# Substitutions in an antibody against a Pedobacter lipocalin-like protein

The target is a lipocalin-like domain-containing protein from Pedobacter, possibly shown as a single domain. The site is a stretch of β-strands and adjoining loops, mixing hydrophobic and hydroxyl-bearing side chains with a cluster of basic ones. The binder is an antibody Fv. All structures and effects described here are computed, not measured.

Target: MAFVALLFIACNGISQNNITGTYVNHASSEFSVADDTLIVEHDKDHNYLIHRTTKFQVIDEAGKKGRPQHETEEWKAVFDEGSQSMTENRKGRIISFDLTKGILTLENSTYQRIN

Starting antibody: VH: QVQLVQSGAEVKKPGSSVKVSCKASGGIFRNYAYSWVRQAPGQGLEWMGGIIPLTGIANYAQKFQGRVTITADESTSTAYMELSSLRSEDTAVYYCARGEDGKLYFEFWGQGTLVTVSS VL: DIVMTQSPDSLAVSLGERATINCKSSQSLFDLDDFAHALAWYQQKPGQPPKLLIYWASTRASGVPDRFSGSGSGTDFTLTISSLQAEDVAVYYCQQHEELPLTFGQGTKVEIK

Predicted structure:
Amino acid sequence: MAFVALLFIACNGISQNNITGTYVNHASSEFSVADDTLIVEHDKDHNYLIHRTTKFQVIDEAGKKGRPQHETEEWKAVFDEGSQSMTENRKGRIISFDLTKGILTLENSTYQRIN
Amino acid sequence: QVQLVQSGAEVKKPGSSVKVSCKASGGIFRNYAYSWVRQAPGQGLEWMGGIIPLTGIANYAQKFQGRVTITADESTSTAYMELSSLRSEDTAVYYCARGEDGKLYFEFWGQGTLVTVSS
Amino acid sequence: DIVMTQSPDSLAVSLGERATINCKSSQSLFDLDDFAHALAWYQQKPGQPPKLLIYWASTRASGVPDRFSGSGSGTDFTLTISSLQAEDVAVYYCQQHEELPLTFGQGTKVEIK
Repeated sequence: MAFVALLFIACNGISQNNITGTYVNHASSEFSVADDTLIVEHDKDHNYLIHRTTKFQVIDEAGKKGRPQHETEEWKAVFDEGSQSMTENRKGRIISFDLTKGILTLENSTYQRIN
Repeated sequence: QVQLVQSGAEVKKPGSSVKVSCKASGGIFRNYAYSWVRQAPGQGLEWMGGIIPLTGIANYAQKFQGRVTITADESTSTAYMELSSLRSEDTAVYYCARGEDGKLYFEFWGQGTLVTVSS
Repeated sequence: DIVMTQSPDSLAVSLGERATINCKSSQSLFDLDDFAHALAWYQQKPGQPPKLLIYWASTRASGVPDRFSGSGSGTDFTLTISSLQAEDVAVYYCQQHEELPLTFGQGTKVEIK
């Protein structure tokens, strides 16, 4: 009796299916304090949706924080398997992932996965 | 220091294609976003698309989607724009342009390439 | 697409007087990465490529004379030439650099009165 185990071989790599999630960044400068959240959601094929929420306070010349503000953006992104990165449609920016560290990089900014 | 040098003027017939080159010097070629902007005689500026050579990913304005192909060759530090199915209204000066650090405002411009489409 | 509308289409100003060009965007240009408005201004003289004057609404590009200044926020922006010089005769364009596709205003021709 020959038993044939059904092996699901991930020929395309596991990283595509594991990049969804919530990624956060906290940044401050002389001019602002910001908490930025990127929620990466798979849409179809190589297409993803990215929901951005930015909560921020502008810092005046005296070093005082202004009132808390928030804004949202919605991006479409295309994942490229060759470069293992995404290009988002709003500004054409490159997003890369380090899945072992749970890090998303948007240009020079790093976001830590929290889920 | 930074220079964008474009290929020379071209005269084309309707229905043909044109490929304009933009050789970059100054800085690391693959790190910048290179855009193509055209200007018809007596008209304003129109962004056609751009590319980041590092990823090879191009973005196009919807008006040109399907007719324009933007590519980059890292070995020669040269960006290319090819426009197919040319019409008389494609007569324009074609500029390549880039900003600093992938920014989308253009500090550096090529000299422009006149493409004339006439029968 | 973000529509950019300039006014006036043309402007005649006496030497040494103030020239004011307005640019309006169809949506806010406030940028969530740089916390500034993504609006640039260019000068173009006949037979030349455009030259960057202003970016981020009010930041003067390197080598641009102090008489050029940019202001505005949200959707309404202004390029001011405080004292028009003969070499300032040109067409001026605004451009949003907030999102793709990048878009330009239709241009404003500045002439000496």

Numbering runs sequentially along each chain. Each round alters the template, the best design so far, and is compared with it. At the start, the heavy chain touches target Thr87, Lys91 and Ile94, while light-chain carboxylates pair with target Arg52, Arg90, Lys91 and Arg93.

## 1. Heavy-chain Ile52→Thr

This substitution is predicted to boost binding. In CDR-H2, isoleucine offers only nonpolar contact with target Ile94. Threonine keeps that contact and adds a hydrogen bond to target Thr87, which probably suits this partly polar surface. The variant becomes the template.

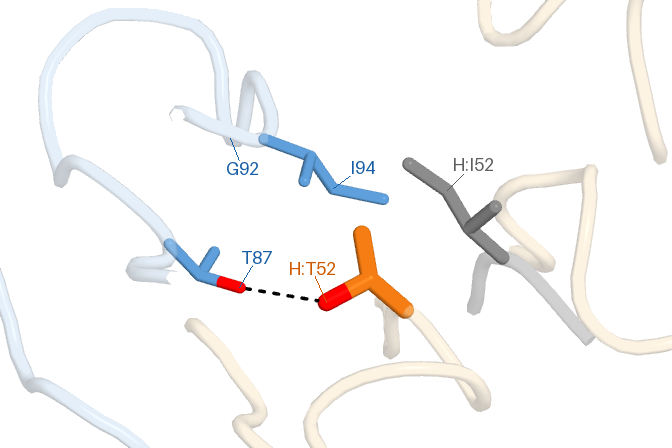
Heavy-chain Ile52→Thr, with the old side chain in gray, the new in orange, and target Thr87, Gly92 and Ile94 in blue. Only one of the repeated predictions is pictured each time, with dashes for its possible hydrogen bonds; the description keeps to bonds found in a majority of the models.

## 2. Heavy-chain Leu104→Trp and light-chain Glu98→Asp

The predicted effect is strongly negative. Tryptophan keeps leucine's contact with target Lys91 and hydrogen-bonds to its backbone, while aspartate retains the salt bridges to target Arg90 and Lys91. However, heavy-chain Thr52 loses its partners, so the bulkier ring or shorter acid may shift the antibody. Neither is kept.

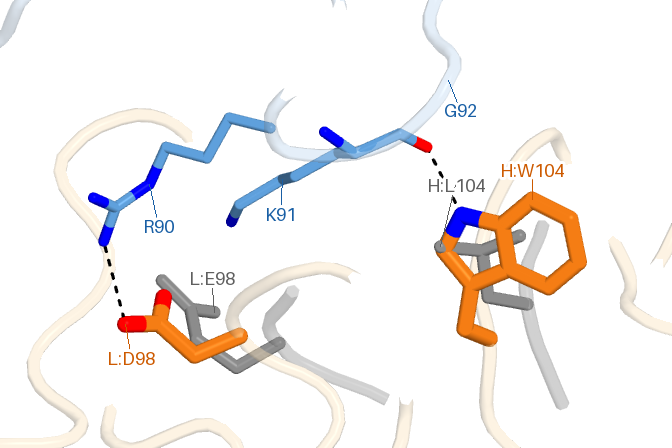
Heavy-chain Leu104→Trp and light-chain Glu98→Asp with target Arg90, Lys91 and Gly92.

## 3. Light-chain Phe35→Tyr and Leu100→Pro

Together these are predicted to diminish binding sharply, and the complex cannot be placed reliably. In the template, Phe35 rests against target Phe31, Ser32 and Val58, and Leu100 makes a backbone hydrogen bond with target Arg90. Proline cannot donate such a bond and tyrosine adds polarity, so either could be responsible. Both are dropped.

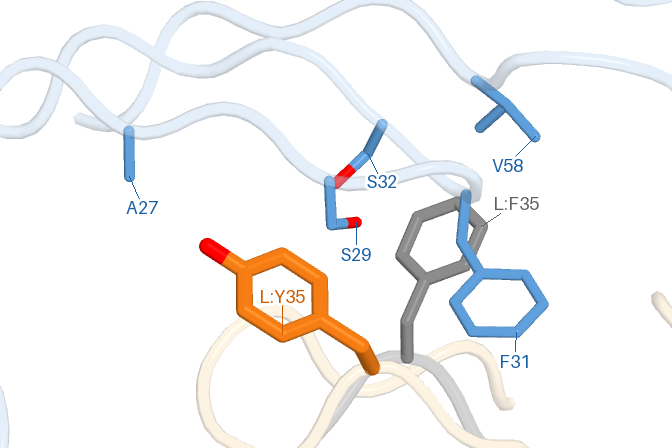
Light-chain Phe35→Tyr near target Phe31, Ser32 and Val58.

## 4. Light-chain Asp31→Glu and Glu99→Leu

Predicted binding is essentially unchanged. The longer acid at 31 reaches target Arg90 as well as Lys91, while leucine at 99 trades a salt bridge with Arg90 for nonpolar contact. Gain and loss may cancel. The template stands.

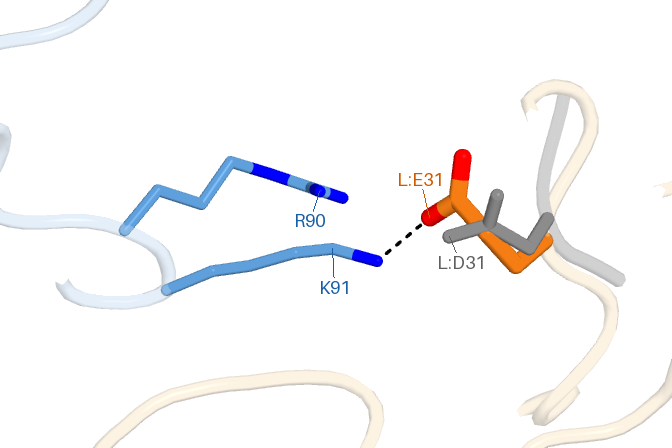
Light-chain Asp31→Glu with target Arg90 and Lys91.

## 5. Heavy-chain Phe106→Leu and light-chain Leu32→Ile

The predicted effect is positive, and both are carried forward. Isoleucine in CDR-L1 keeps leucine's contacts with target Phe56 and Glu71 and adds Thr54, suggesting a closer fit to the strands. Neither residue at heavy-chain 106 consistently touches the target, but nearby heavy-chain Asp101 now meets target Ile94, so an indirect contribution is possible.

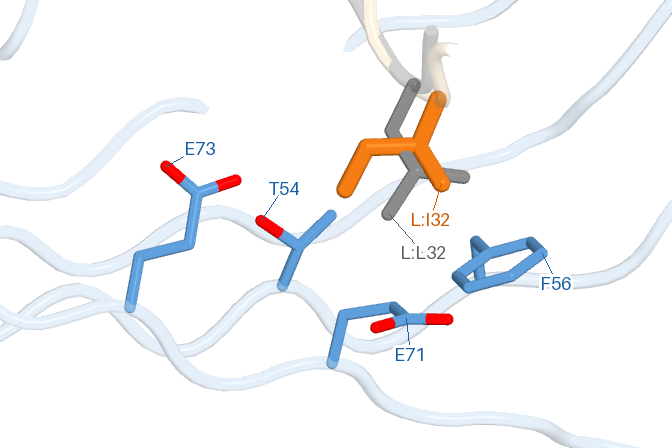
Light-chain Leu32→Ile with target Thr54, Phe56, Glu71 and Glu73.

## 6. Heavy-chain Thr55→Gln and light-chain Glu98→Asp

This pair is predicted to diminish binding greatly and is discarded. Threonine lies against target Ser85, Met86 and Ile94 and hydrogen-bonds to Thr87. The longer glutamine makes only a hydrogen bond to Ser85, and heavy-chain Thr52 loses its hold too. Aspartate preserves glutamate's contacts, but its presence in round 2 also makes it suspect.

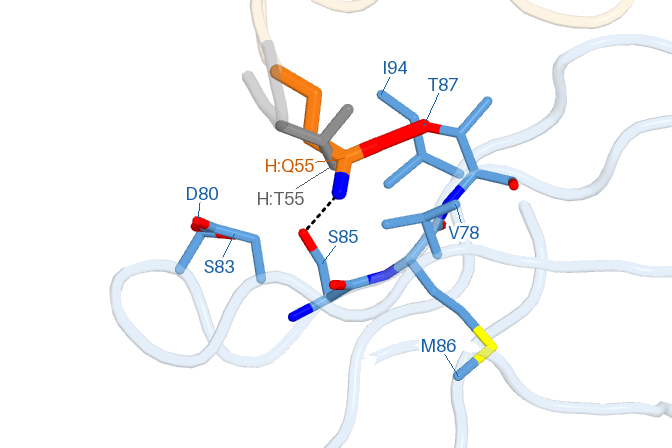
Heavy-chain Thr55→Gln near target Ser85, Met86, Thr87 and Ile94.

## 7. Light-chain Asp31→His and Ile32→Ser

The predicted effect is heavily negative, with no dependable bound arrangement. Histidine removes the charge that pairs with target Lys91, and serine removes most of the side chain covering target Thr54, Phe56 and Glu71. Either loss could unseat CDR-L1. The template is retained.

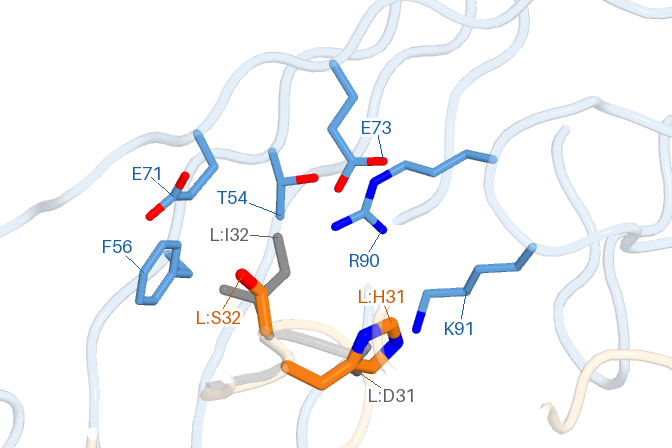
Light-chain Asp31→His and Ile32→Ser, laid onto the template's pose, near target Thr54, Phe56, Glu71 and Lys91.

## 8. Heavy-chain Ile57→Pro and Asn59→Ser

These are predicted to diminish binding and are set aside. Proline keeps isoleucine's contact with target Val78 but loses Thr87, and serine gives up asparagine's faint contact around target Asn89. Heavy-chain Thr52 also loses its hydrogen bond, perhaps because CDR-H2 is reshaped.

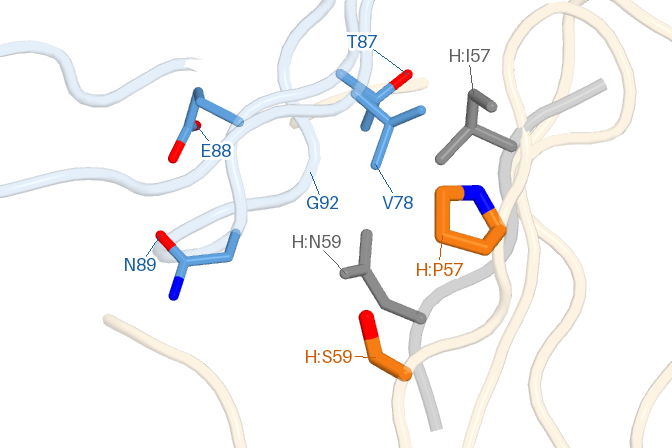
Heavy-chain Ile57→Pro and Asn59→Ser with target Val78, Thr87, Glu88 and Asn89.

## 9. Heavy-chain Gly102→Arg and light-chain Leu100→Glu

The predicted effect is severely negative, and the bound position becomes uncertain. Glycine skims target Lys91, Gly92, Arg93 and Glu107, where arginine may find too little room. Glutamate replaces a leucine that lies along target Arg90 and Lys91, possibly sacrificing useful nonpolar contact. Neither is adopted.

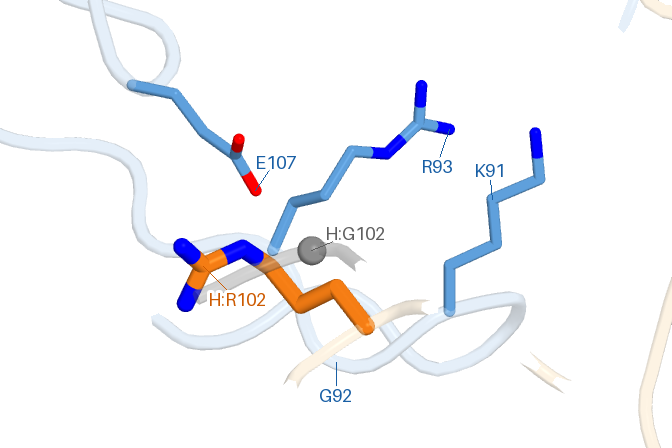
Heavy-chain Gly102→Arg with target Lys91, Gly92, Arg93 and Glu107.

## 10. Heavy-chain Thr52→Ile and light-chain Glu98→Leu

This combination is predicted to diminish binding substantially. Isoleucine still meets target Ile94 but cannot hydrogen-bond to Thr87, undoing round 1. Leucine loses the salt bridges to target Arg90 and Lys91 and only grazes them. Both losses probably count, and the template stays.

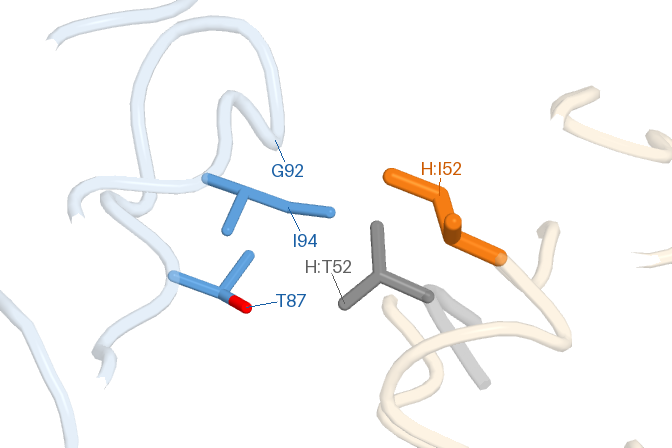
Heavy-chain Thr52→Ile with target Thr87, Gly92 and Ile94.

## 11. Heavy-chain Ile57→Thr and Asp101→Pro

The pair is predicted to boost binding and forms the new template. Threonine gives up target Val78 but stays against Thr87. Proline loses aspartate's hydrogen bond to the backbone of target Ile94 while keeping contact with that residue. Next door, heavy-chain Gly102 gains a backbone hydrogen bond with target Gly92. Proline may steady CDR-H3, though the two effects cannot be separated.

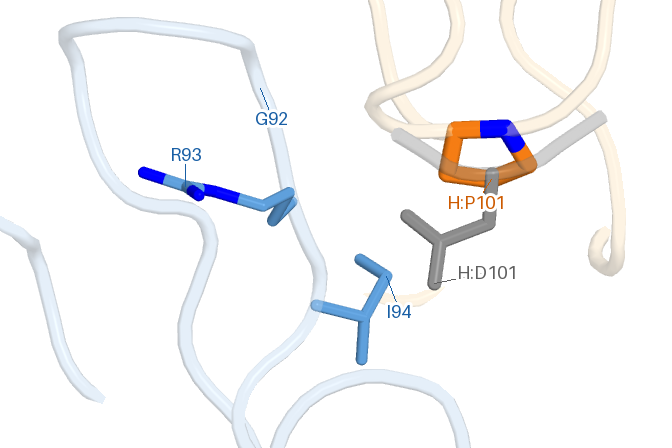
Heavy-chain Asp101→Pro with target Gly92, Arg93 and Ile94.

## 12. Heavy-chain Thr52→His and light-chain Glu98→Trp

Here the predicted effect is negative. Histidine touches target Ile94 but loses Thr87. Tryptophan leans on target Arg90 and hydrogen-bonds to its backbone, at the cost of glutamate's salt bridges. Other light-chain acids gain bridges to target Arg90 and Lys91, apparently without making up the difference. Both are rejected.

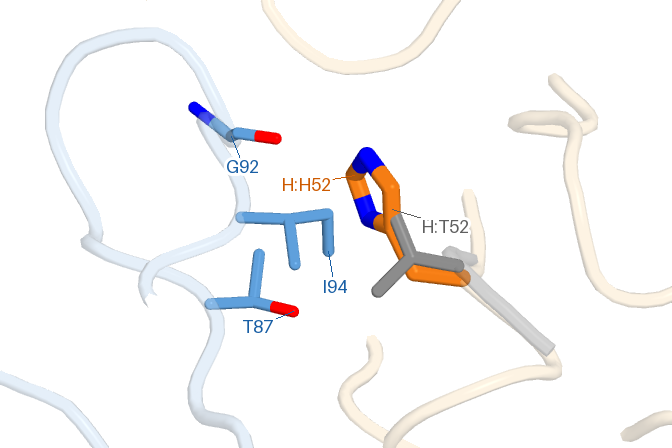
Heavy-chain Thr52→His with target Thr87, Gly92 and Ile94.

## 13. Heavy-chain Leu104→Lys

On its own, this is predicted to diminish binding, so leucine stays. Lysine keeps the contact with target Lys91 and adds a hydrogen bond to its backbone. A positive charge beside this basic loop may cost more than the bond returns.

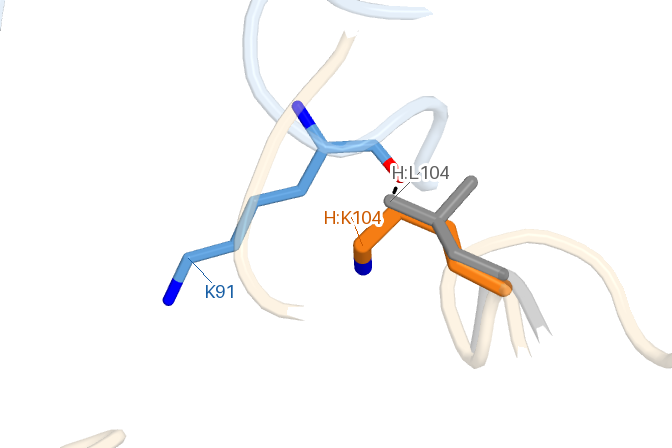
Heavy-chain Leu104→Lys beside target Lys91.

## 14. Heavy-chain Thr55→Ile and Leu104→Gln

The predicted effect is negative, and neither is kept. Isoleucine covers target Ser85, Met86 and Thr87 but lacks threonine's hydrogen bond, and heavy-chain Thr52 and Thr57 both lose Thr87. Glutamine exchanges leucine's snug contact with target Lys91 for a hydrogen bond to its backbone, a bond that has accompanied a predicted decline with tryptophan and lysine too.

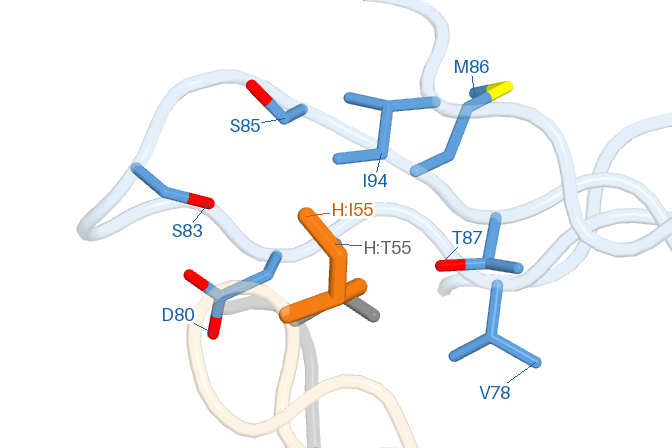
Heavy-chain Thr55→Ile near target Ser85, Met86 and Thr87.

## 15. Heavy-chain Thr55→Val and Gly102→Phe

These are predicted to diminish binding, leaving the template in place. Valine resembles threonine without its hydroxyl, and it leaves target Ser85, Met86 and Thr87 for Ile94. Phenylalanine spreads over target Lys91, Gly92, Arg93 and Glu107 but loses glycine's backbone hydrogen bond. The added surface seems a poor exchange for the lost polar anchors.

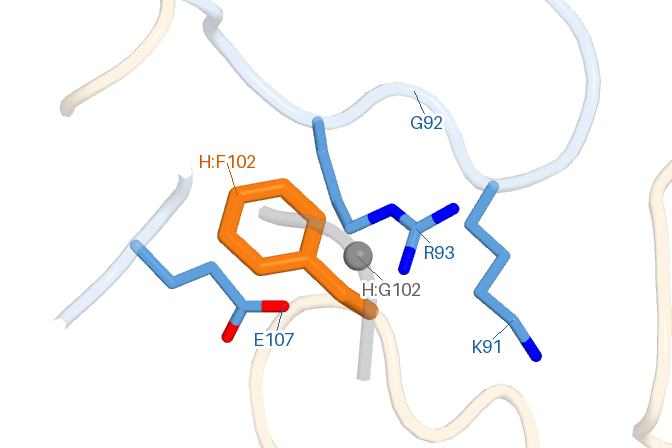
Heavy-chain Gly102→Phe with target Lys91, Gly92, Arg93 and Glu107.

## 16. Heavy-chain Thr55→Leu and light-chain Leu100→Ile

For this pair the predicted effect is negative, and it is not retained. Isoleucine reproduces the template's contacts with target Arg90 and Lys91. Leucine at 55 extends to target Asp80, but neither it nor heavy-chain Thr52 hydrogen-bonds to target Thr87, making it the likelier cause.

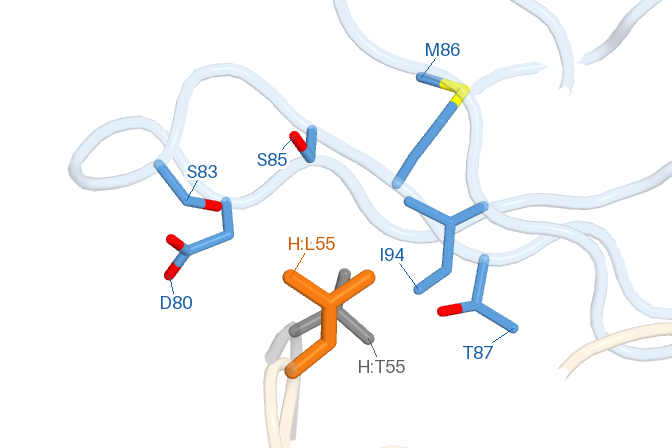
Heavy-chain Thr55→Leu near target Asp80, Ser85, Met86 and Thr87.

## 17. Heavy-chain Lys103→Leu and light-chain Leu100→Ile

The predicted effect is neutral, so the template stands. Leucine at 103 loses lysine's salt bridge to target Glu107, while isoleucine again preserves the contacts at 100. That bridge may matter little, or a new backbone hydrogen bond between heavy-chain Gly102 and target Lys91 may offset its loss.

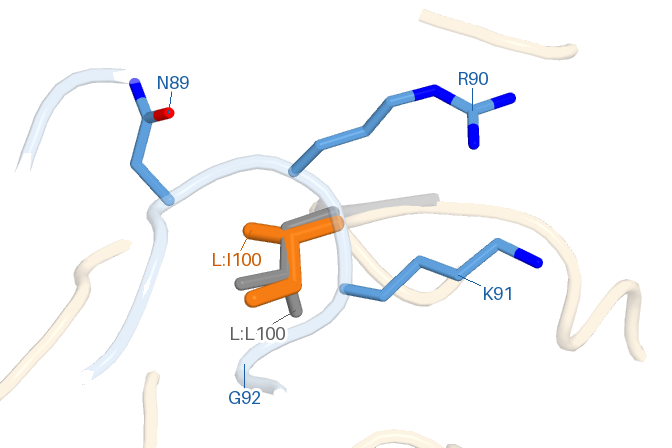
Light-chain Leu100→Ile with target Asn89, Arg90, Lys91 and Gly92.

## The resulting design

The best design comes from round 11 and carries heavy-chain Ile52→Thr, Ile57→Thr, Asp101→Pro and Phe106→Leu, plus light-chain Leu32→Ile. It is predicted to bind far better than the start, with a confidently modelled interface.

Final antibody: VH: QVQLVQSGAEVKKPGSSVKVSCKASGGIFRNYAYSWVRQAPGQGLEWMGGITPLTGTANYAQKFQGRVTITADESTSTAYMELSSLRSEDTAVYYCARGEPGKLYLEFWGQGTLVTVSS VL: DIVMTQSPDSLAVSLGERATINCKSSQSLFDIDDFAHALAWYQQKPGQPPKLLIYWASTRASGVPDRFSGSGSGTDFTLTISSLQAEDVAVYYCQQHEELPLTFGQGTKVEIK

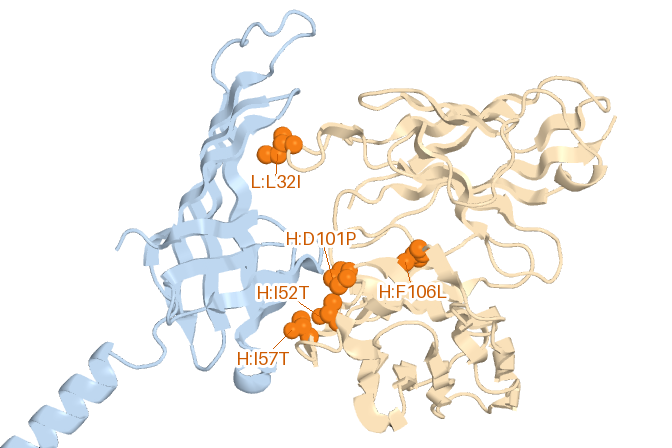
The whole final complex, with the target in pale blue, the antibody in pale orange, and side chains that differ from the start as orange spheres.

## What this target wants from a binder

Around target Thr87, the predictions favor small hydroxyl-bearing side chains: threonines at heavy-chain 52 and 55 for hydrogen bonding, with Thr57 alongside. Along target Gly92 to Ile94, they favor a compact CDR-H3 with Pro101 and Gly102.

At target Arg90 and Lys91, they favor acids, notably light-chain Glu98 and position 31, together with aliphatic contact from heavy-chain Leu104 and leucine or isoleucine at light-chain 100. Light-chain Asp33 pairs with target Arg52 and Arg93 but is untested. Light-chain Ile32 and Phe35 supply hydrophobic cover near target Phe56 and Val58. Light-chain 99 and heavy-chain 103 appear more tolerant.

The predictions argue against replacing the threonines at heavy-chain 52 and 55, adding bulk at heavy-chain 102, placing positive charge beside target Lys91, or putting proline or glutamate at light-chain 100. Most of these lessons rest on paired substitutions, and only threonine over isoleucine at heavy-chain 52 and leucine over lysine at heavy-chain 104 are established in isolation within the predictions.